# Shaping a nanobody interface against FabG

The site considered here on 3-oxoacyl-[acyl-carrier-protein] reductase FabG posed a problem of mixed chemistry. Its loops offered nonpolar side chains and exposed backbone, with acidic and basic residues close by. A binder had to cover the nonpolar surface while compensating the polar groups that it stripped of water.

Target sequence: MAGLSRLDGKRVLVIGGGGAGIGRSIVRACAAAGAAVVVVDVDAARAAEATDELRAAGHVAHALSGDVRSLEQLEALITGAAERLGGLDILVTVVGGQVAFVPAVKLHEMADEDWDTVYELNLRYVARAVRHVLRLFLEQGTGGNIVSIGSVTGFMAAPKQAGYGAAKAGLYSLARTVAAEYAADGIRMNVVAGGAISTAVNTGSSDAWVPEIPAGRYGTSEEMAAAAVYLASDEARYVTGQQIVLDGGVSVRGPFPE

Starting nanobody sequence: QVQLQESGGGLVQAGGSLRLSCAASGRTDILDFMGWFRQAPGKEREFVAAIRLKSGSTNYADSVKGRFTISRDNAKNTVYLQMNSLKPEDTAVYYCAAAPIFSAGEDGLYWGQGTQVTVSS

Computed backbone of the complex, before any changes:
């Protein structure tokens, strides 16, 4: 047990940590790794539920709620997280995804409202959060880490997901630029890029996509969280501007029959 | 907590119609979106229809376009799914779903308990 607390003494903010999937798994994994955690969700009850669970297990956890669509609220959430933790070491951005309420259509059929939603949900709020956290990290003078949840759609063609893929490609570009600009300040930014990951809506058990996955199954939220903890830890101190791809081999599979 | 209550399911002959309702209660002020998913036996849950609560914009799965219509009554925090020209392939449990727009994608949805729709041939 000694020496296995990979985030011991670290102060972590998770934006999107109140849900039932990847965000909650990251919150659990960070706390289990010894971090003090702030959980942000637009639904105050979900944030509270997540932190009550962590406190019951003996961890340091705080809940905040707000709407990341509002720049003012987003900045207040980050400042408030730092106040509760006595500073901040790690930002994890989880909010996003192939949005259930935005239809999967070819690009010529995509409404501007849906495009705006996908862009805001998957890229714009991340850029705003990163900007504010960078100001905080520089003022603190203690370095920092940023981990964002991405997708294989940011570098693979995904029919009917053009807007989502474009936004996720933007995360990789943002991470590279932040890495180059701030590495000398001890600040890293990386992406955990998921392939097919089990959710409450799609477990993968009967999905036609499973035969296309070399590993023969969907990944789990816990597997995504493990990668996020690694990237957030000092074990990854030479890793910056990168993505770790968790897709069971989909993106490296060629077109050749087995 | 957001709570969703579906009603209106049942048994209908092919070509018939049904109207589903979903009433939201609790913290409805945070919702930007409501809609319907369905799950047939042995299949994954799939998107059916959605409506943006503020703008009224609607979206439909290709398999239901022209046959299903989603509508809203914001005063009652209720959405409706009018299902016309029903086919045996529409047989499924229909789930109401709701979300704020910045909830963690599909993992941030609120769900109803589901209502069975059975279309006999």
């Amino acid at each position: 047990m000694a020496g296995l607390s990979r985030l011991d003494g670290k102060r972590v903010l998770v934006i999107g940590g109140g849900g039932a999937g990847i965000g909650r798994s990251i919150v659990r994994a960070c706390a289990a790794a010894g971090a003090a955690v702030v959980v942000v969700d637009v639904d105050a009850a979900r944030a509270a539920e997540a932190t009550d669970e962590l406190r019951a297990a003996g961890h340091v956890a705080h809940a905040l709620s707000g709407d990341v669509r509002s720049l003012e609220q987003l900045e207040a959430l980050i400042t408030g997280a730092a106040e509760r933790l006595g500073g901040l070491d790690i930002l994890v951005t989880v909010v996003g995804g192939q949005v259930a309420f935005v239809p999967a259509v070819k690009l010529h059929e995509m409404a501007d409202e849906d495009w705006d939603t996908v862009y805001e949900l998957n890229l714009r709020y991340v850029a705003r959060a990163v900007r504010h956290v960078l100001r905080l990290f520089l003022e603190q003078g203690t370095g920092g880490n940023i981990v964002s949840i991405g997708s294989v759609t940011g570098f693979m063609a995904a029919p009917k997901q053009a807007g989502y893929g474009a936004a996720k490609a933007g995360l990789y570009s943002l991470a590279r630029t932040v890495a180059a600009e701030y590495a000398a300040d001890g600040i890293r930014m990386n992406v955990v890029a998921g392939g097919a990951i089990s959710t409450a809506v799609n477990t993968g058990s009967s999905d036609a996509w499973v035969p296309e996955i070399p590993a023969g199954r969907y990944g789990t939220s816990e597997e995504m969280a493990a990668a996020a903890v690694y990237l957030a830890s000092d074990e990854a101190r030479y890793v910056t501007g990168q993505q770790i791809v968790l897709d069971g081999g989909v993106s490296v599979r060629g077109p050749f029959p087995e | 907590q957001v709570q969703l209550q579906e009603s209106g399911g049942g048994l209908v002959q092919a070509g018939g119609s049904l109207r589903l309702s979903c009433a939201a209660s609790g913290r409805t002020d945070i919702l930007d979106f409501m809609g319907w998913f369905r799950q047939a036996p042995g299949k994954e849950r799939e998107f059916v229809a959605a409506i943006r609560l503020k703008s009224g914009s609607t979206n439909y799965a290709d398999s239901v376009k022209g046959r299903f219509t989603i509508s809203r009554d914001n005063a009652k925090n209720t959405v409706y799914l009018q299902m016309n020209s029903l086919k045996p392939e529409d047989t499924a449990v229909y789930y109401c779903a709701a979300a704020p727009i910045f909830s963690a994608g599909e993992d941030g949805l609120y769900w109803g308990q589901g209502t069975q729709v059975t279309v006999s041939s």

All structures and changes in binding were computed predictions, not laboratory measurements. Each candidate was made from the current lead, initially the starting nanobody, and compared with it. Residues were numbered sequentially along each chain rather than by an antibody scheme, and all mutations were in the binder.

## R52→S/F102→N/L109→Y

The combination of R52→S in CDR2 with F102→N/L109→Y in CDR3 was predicted to stabilize the complex. S52 gave up arginine's salt bridges to target E113 and D114 and lay against target F101. N102 traded a broad, largely nonpolar contact for a smaller one and a hydrogen bond to target D67, while Y109 lost a backbone bond to target R46. Binder F33, A50 and N59 all gained contact with target A100. A closer fit to that loop may have outweighed the losses, although no single mutation could be credited. This candidate became the current lead.

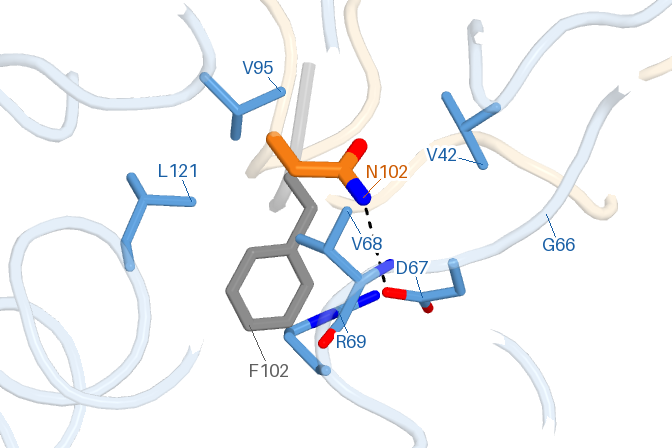
F102→N is shown with the old side chain in gray, the new one in orange and target residues, including V42, D67 and V68, in blue. Throughout, dashed lines are the polar contacts of just the one model drawn; the discussion ignores those that don't recur across predictions.

## S57→I

S57→I in CDR2 was predicted to destabilize the complex greatly. Serine had grazed target F101, and isoleucine made only glancing contacts around target P103 and D114. Binder F33, A50 and S52 lost their hold on target A100 and F101, although other residues gained contacts there. A branched hydrocarbon may have suited this partly acidic surface poorly.

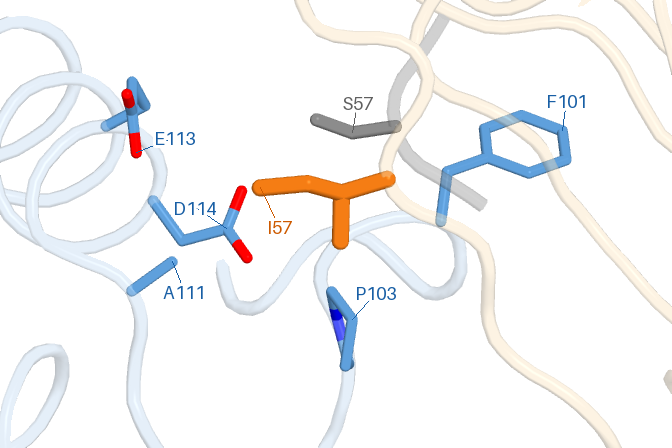
S57→I is shown with target F101, P103, E113 and D114.

## F33→L/S103→G/Y109→F

A large predicted destabilization followed F33→L in CDR1 together with S103→G/Y109→F in CDR3. L33 kept target A100 but exchanged target F101 for P103. G103 remained peripheral, and F109 pressed closer to target A100. The binder shifted, and its framework E44 lost contacts with target N202 and S205. Either the missing ring at position 33 or the flexibility of glycine could have contributed.

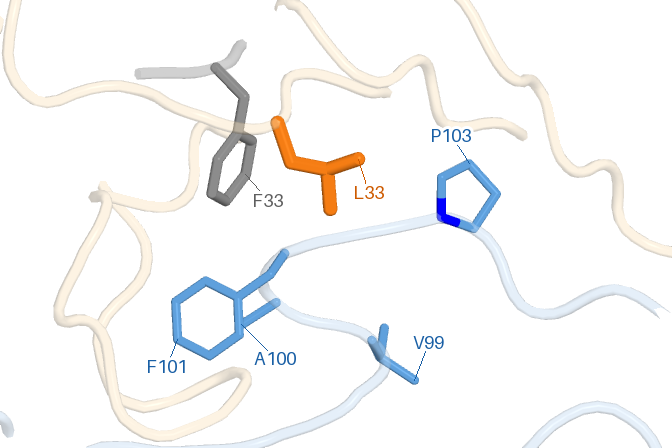
F33→L is shown beside target V99, A100, F101 and P103.

## N59→Y/I101→Y/S103→H

The candidate carrying N59→Y in CDR2 and I101→Y/S103→H in CDR3 was predicted to form a far less stable complex. In the current lead, N59 hydrogen-bonded to the backbone of target A100, I101 rested against target R69, V99, F101 and L121, and S103 made little contact. The larger rings may have crowded the interface, but the binder could not be placed reliably enough to tell.

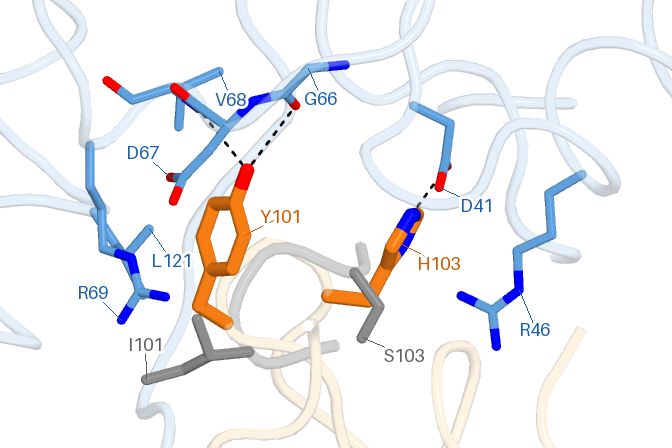
I101→Y/S103→H is shown with target residues including D41, R46, R69 and L121.

## S57→K

S57→K in CDR2 was predicted to stabilize the complex. Where serine had scarcely reached target F101, lysine lay along target F101 and P103 and formed a salt bridge with target D114. Its methylene groups apparently suited the nonpolar loop while its amine reached the acidic helix. The mutation was carried forward into the current lead.

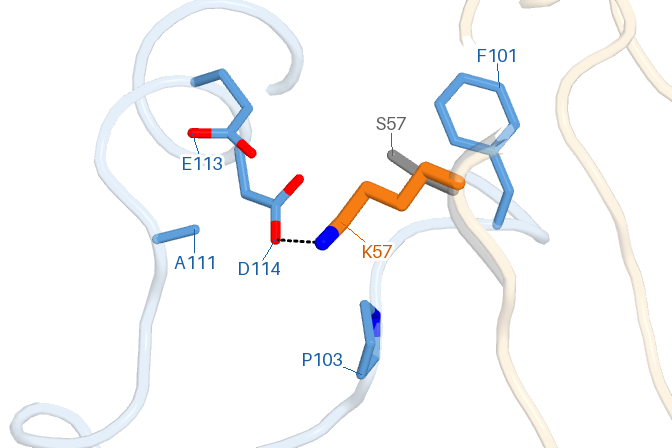
S57→K is shown with target F101, P103, E113 and D114.

## I30→H/D32→W/N59→Y

Combining I30→H/D32→W in CDR1 with N59→Y in CDR2 strongly destabilized the modelled complex. Position 30 moved from target D43 to V42, and W32 exchanged a salt bridge with target R69 for contact with target T117 and L121. Y59 hydrogen-bonded to target D114 instead of the target A100 backbone. The binder shifted, and its new contacts apparently did not repay the loss of the original polar pairings.

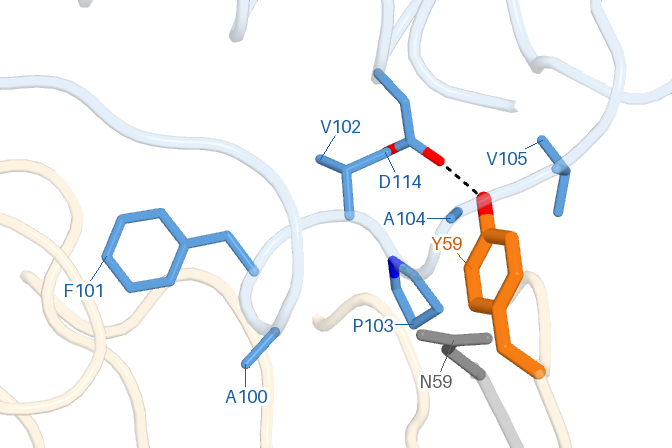
N59→Y is shown near target A100, P103, V105 and D114.

## A50→F/D107→V/G108→W

A50→F in CDR2 with D107→V/G108→W in CDR3 was predicted to destabilize the complex severely. A50 had sat against target A100, D107 had hydrogen-bonded to the backbone of target A20 and A200, and the G108 backbone had bonded to target R46. These close approaches may have left little room for bulky nonpolar groups, but no dependable arrangement emerged to show the cause.

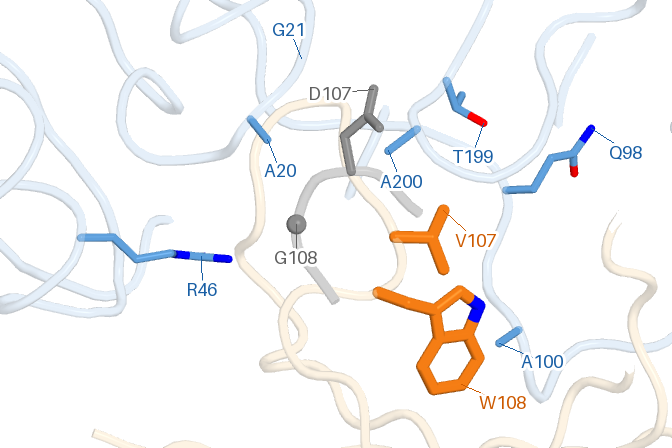
D107→V/G108→W is laid onto the earlier design's pose, near target A20, R46, T199 and A200.

## S52→R

The reversion S52→R in CDR2 was predicted to destabilize the complex. Arginine regained its salt bridge to target D114 and hydrogen bond to target T117, but serine's contact with target F101 disappeared, and binder F33 and A50 parted from target A100. With binder K57 already pairing with target D114, a small residue that let the target loop approach seemed more useful than another cation.

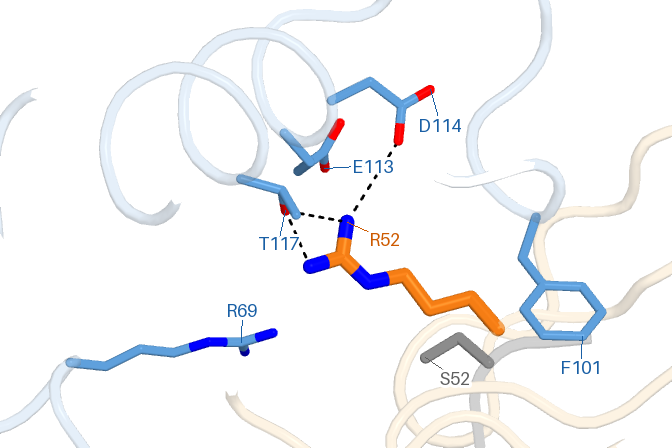
S52→R is shown with target F101, E113, D114 and T117.

## S52→P/I101→V/G108→W

Predicted stability fell sharply with S52→P in CDR2 and I101→V/G108→W in CDR3. S52 and I101 had both met target F101, and the G108 backbone had bonded to target R46. The candidate's placement was too uncertain for its contacts to explain the result. Both candidates containing G108→W behaved this way, but neither isolated it.

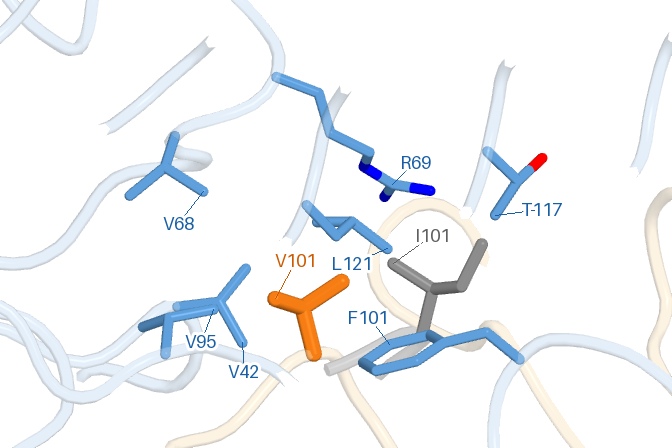
I101→V is shown among target residues including R69, V95, F101 and L121.

## N59→L

N59→L in CDR2 was predicted to destabilize the complex greatly. Leucine retained contact with target F101 and P103 but lost target V102 and the hydrogen bond to the target A100 backbone. Binder A50 also left target A100. Because leucine and asparagine are similar in size, the result pointed to the amide, which could satisfy an exposed backbone group as a hydrocarbon could not.

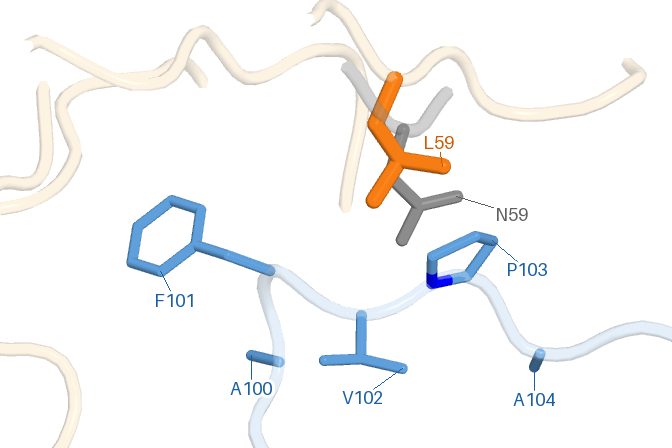
N59→L is shown beside target residues A100 through A104.

## S103→F

S103→F in CDR3 left the predicted stability essentially unchanged. Serine had only brushed target R46, whereas phenylalanine covered target V42, D43 and R46. Binder N102 gained a hydrogen bond to target R69, but binder D107 lost its backbone bond to target A20 and its contact with target G21. Gains and losses may have cancelled, and the current lead kept serine.

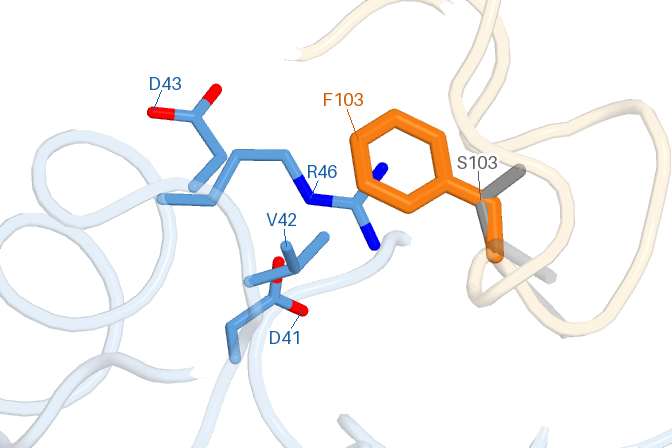
S103→F is shown with target D41, V42, D43 and R46.

## K57→P

With K57→P in CDR2, the modelled complex became far less stable. Proline made no persistent contact with the target, forfeiting both the salt bridge to target D114 and the packing against target F101 and P103. It lacked lysine's reach and charge, and its ring may also have constrained the CDR2 backbone.

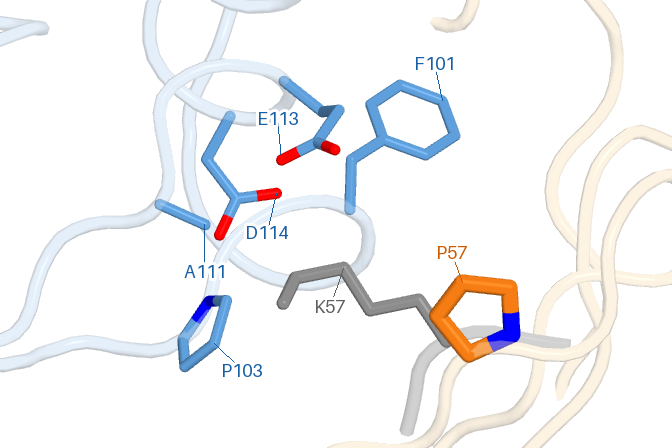
K57→P is shown near target F101, P103 and D114.

## K57→S/I101→R/N102→F

K57→S in CDR2 with I101→R/N102→F in CDR3 was predicted to destabilize the complex strongly. S57 lost the salt bridge to target D114, while R101 left target V99 and F101 and brought a positive charge close to target R69. F102 settled among target V68, R69, V95, L121 and Y125, where asparagine by then made little contact. That packing apparently could not offset the other changes.

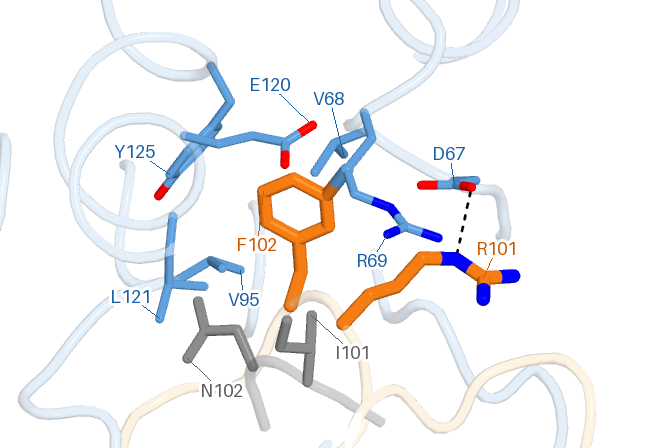
I101→R/N102→F is shown with target V68, R69, V95, L121 and Y125.

## P100→K

P100→K in CDR3 produced a large predicted destabilization. Lysine kept proline's contact with target V42 and added salt bridges to target D41 and D43, but it also approached the like-charged target R46. Binder F33 lost target A100, and binder E44 lost contacts with target N202 and T203. Proline's rigidity may have supported the wider interface in a way that local ion pairs could not replace.

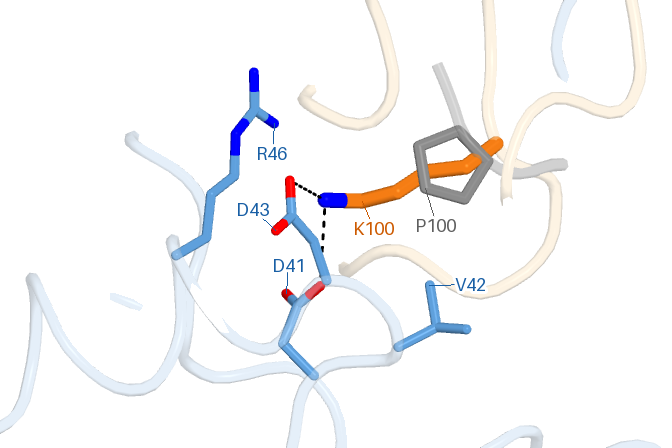
P100→K is shown beside target D41, V42, D43 and R46.

## S52→T/T58→H/Y110→D

Together, S52→T/T58→H in CDR2 and Y110→D in CDR3 were predicted to destabilize the complex severely. T52 still met target F101, H58 lost threonine's faint contacts, and binder K57 came away from target F101 and P103. D110 formed a salt bridge with target R46 but replaced tyrosine's hydrogen bond to target D43 with a like-charge approach. Either region could have been responsible.

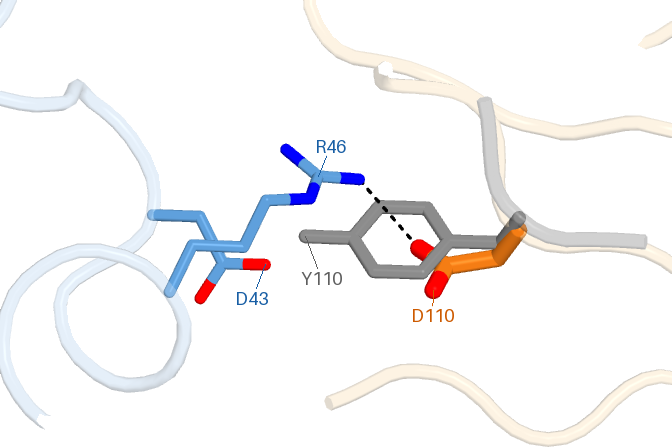
Y110→D is shown with target D43 and R46.

## Y109→R

Y109→R in CDR3 greatly lowered the predicted stability of the complex. Arginine made fuller contact with target A100 than tyrosine had, yet binder F33 lost that residue and binder E44 lost contacts with target N202 and T203. The local contacts did not explain the result, and tyrosine may have acted indirectly by supporting the shape of CDR3.

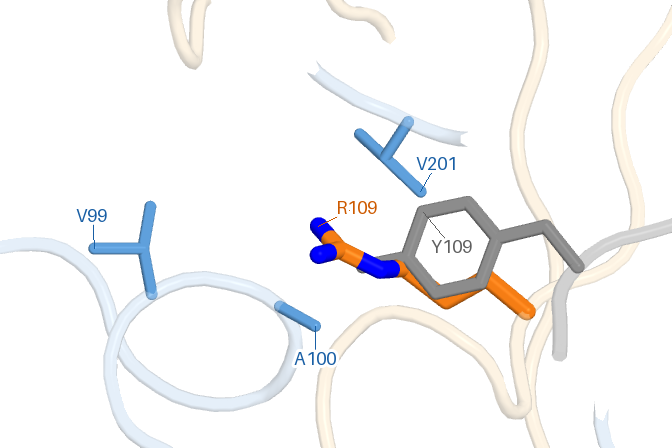
Y109→R is shown near target V99, A100 and V201.

## A50→G/K57→R/Y110→R

A50→G/K57→R in CDR2 with Y110→R in CDR3 was predicted to destabilize the complex. G50 lost target A100, and R57 paired with target E113 and D114 but left target F101 and P103. R110 replaced tyrosine's hydrogen bond with salt bridges to target D43 and E49, while lying against the positive target R46. Binder N59 also lost its bond to target A100. The added ion pairs seemed insufficient to compensate for a looser hold on the nonpolar loop.

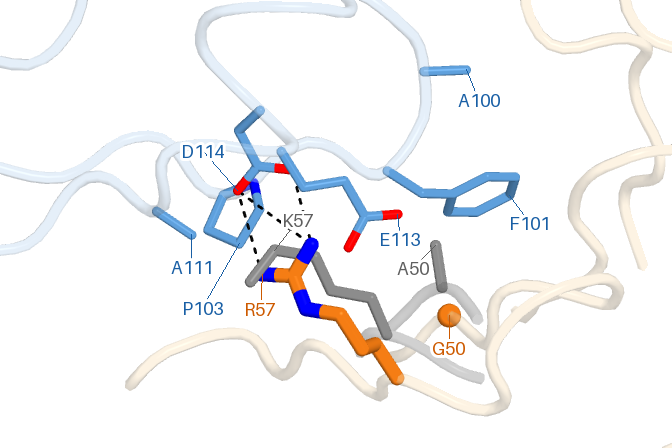
A50→G/K57→R is shown with target A100, F101, P103, E113 and D114.

## The final design: R52→S/S57→K/F102→N/L109→Y

The best design overall carried R52→S/S57→K/F102→N/L109→Y. It was predicted to form a far more stable complex than the starting nanobody, although confidence in its modelled interface was only moderate.

Final sequence: QVQLQESGGGLVQAGGSLRLSCAASGRTDILDFMGWFRQAPGKEREFVAAISLKSGKTNYADSVKGRFTISRDNAKNTVYLQMNSLKPEDTAVYYCAAAPINSAGEDGYYWGQGTQVTVSS

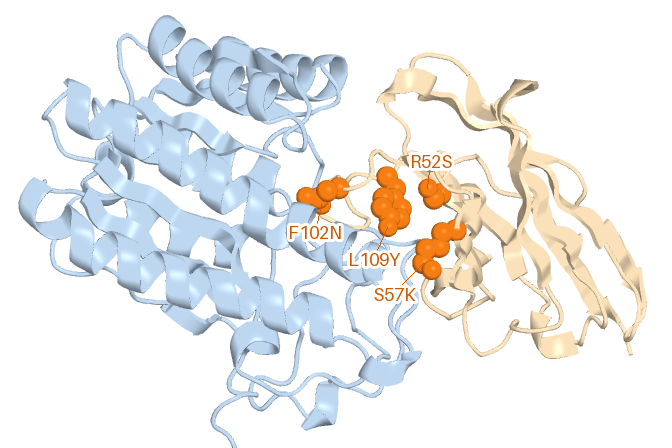
The whole final complex is shown with the target in pale blue, the binder in pale orange and the side chains that differ from the start as orange spheres.

## What the predictions favored

The predictions favored a close fit around the target loop from A100 to P103, supplied by binder F33, A50, S52, K57, N59 and I101. Single mutations gave the clearest guidance in CDR2. Small serine was preferred to arginine at position 52, and a hydrogen-bonding amide to leucine at 59. At 57, lysine combined nonpolar packing with a salt bridge to target D114 and outperformed serine, isoleucine and proline. In CDR3, proline was preferred to lysine at 100 and tyrosine to arginine at 109, whereas position 103 tolerated either serine or phenylalanine.

Polar contacts completed the interface. Binder D32 paired with target R69, binder E44 hydrogen-bonded to target T203 through S205, and binder D107 engaged the backbone of target A20 and A200. Binder G108 and Y110 met target R46, with the tyrosine also bonding to target D43. None of these binder positions was mutated alone, so their individual importance remained uncertain.

The predictions disfavored combinations that put bulk at tight positions such as binder 50 and 108, as well as candidates that placed a like charge beside target D43, R46 or R69. Extra salt bridges alone were a poor guide: the one that accompanied a predicted gain left the packing around target A100 and F101 intact.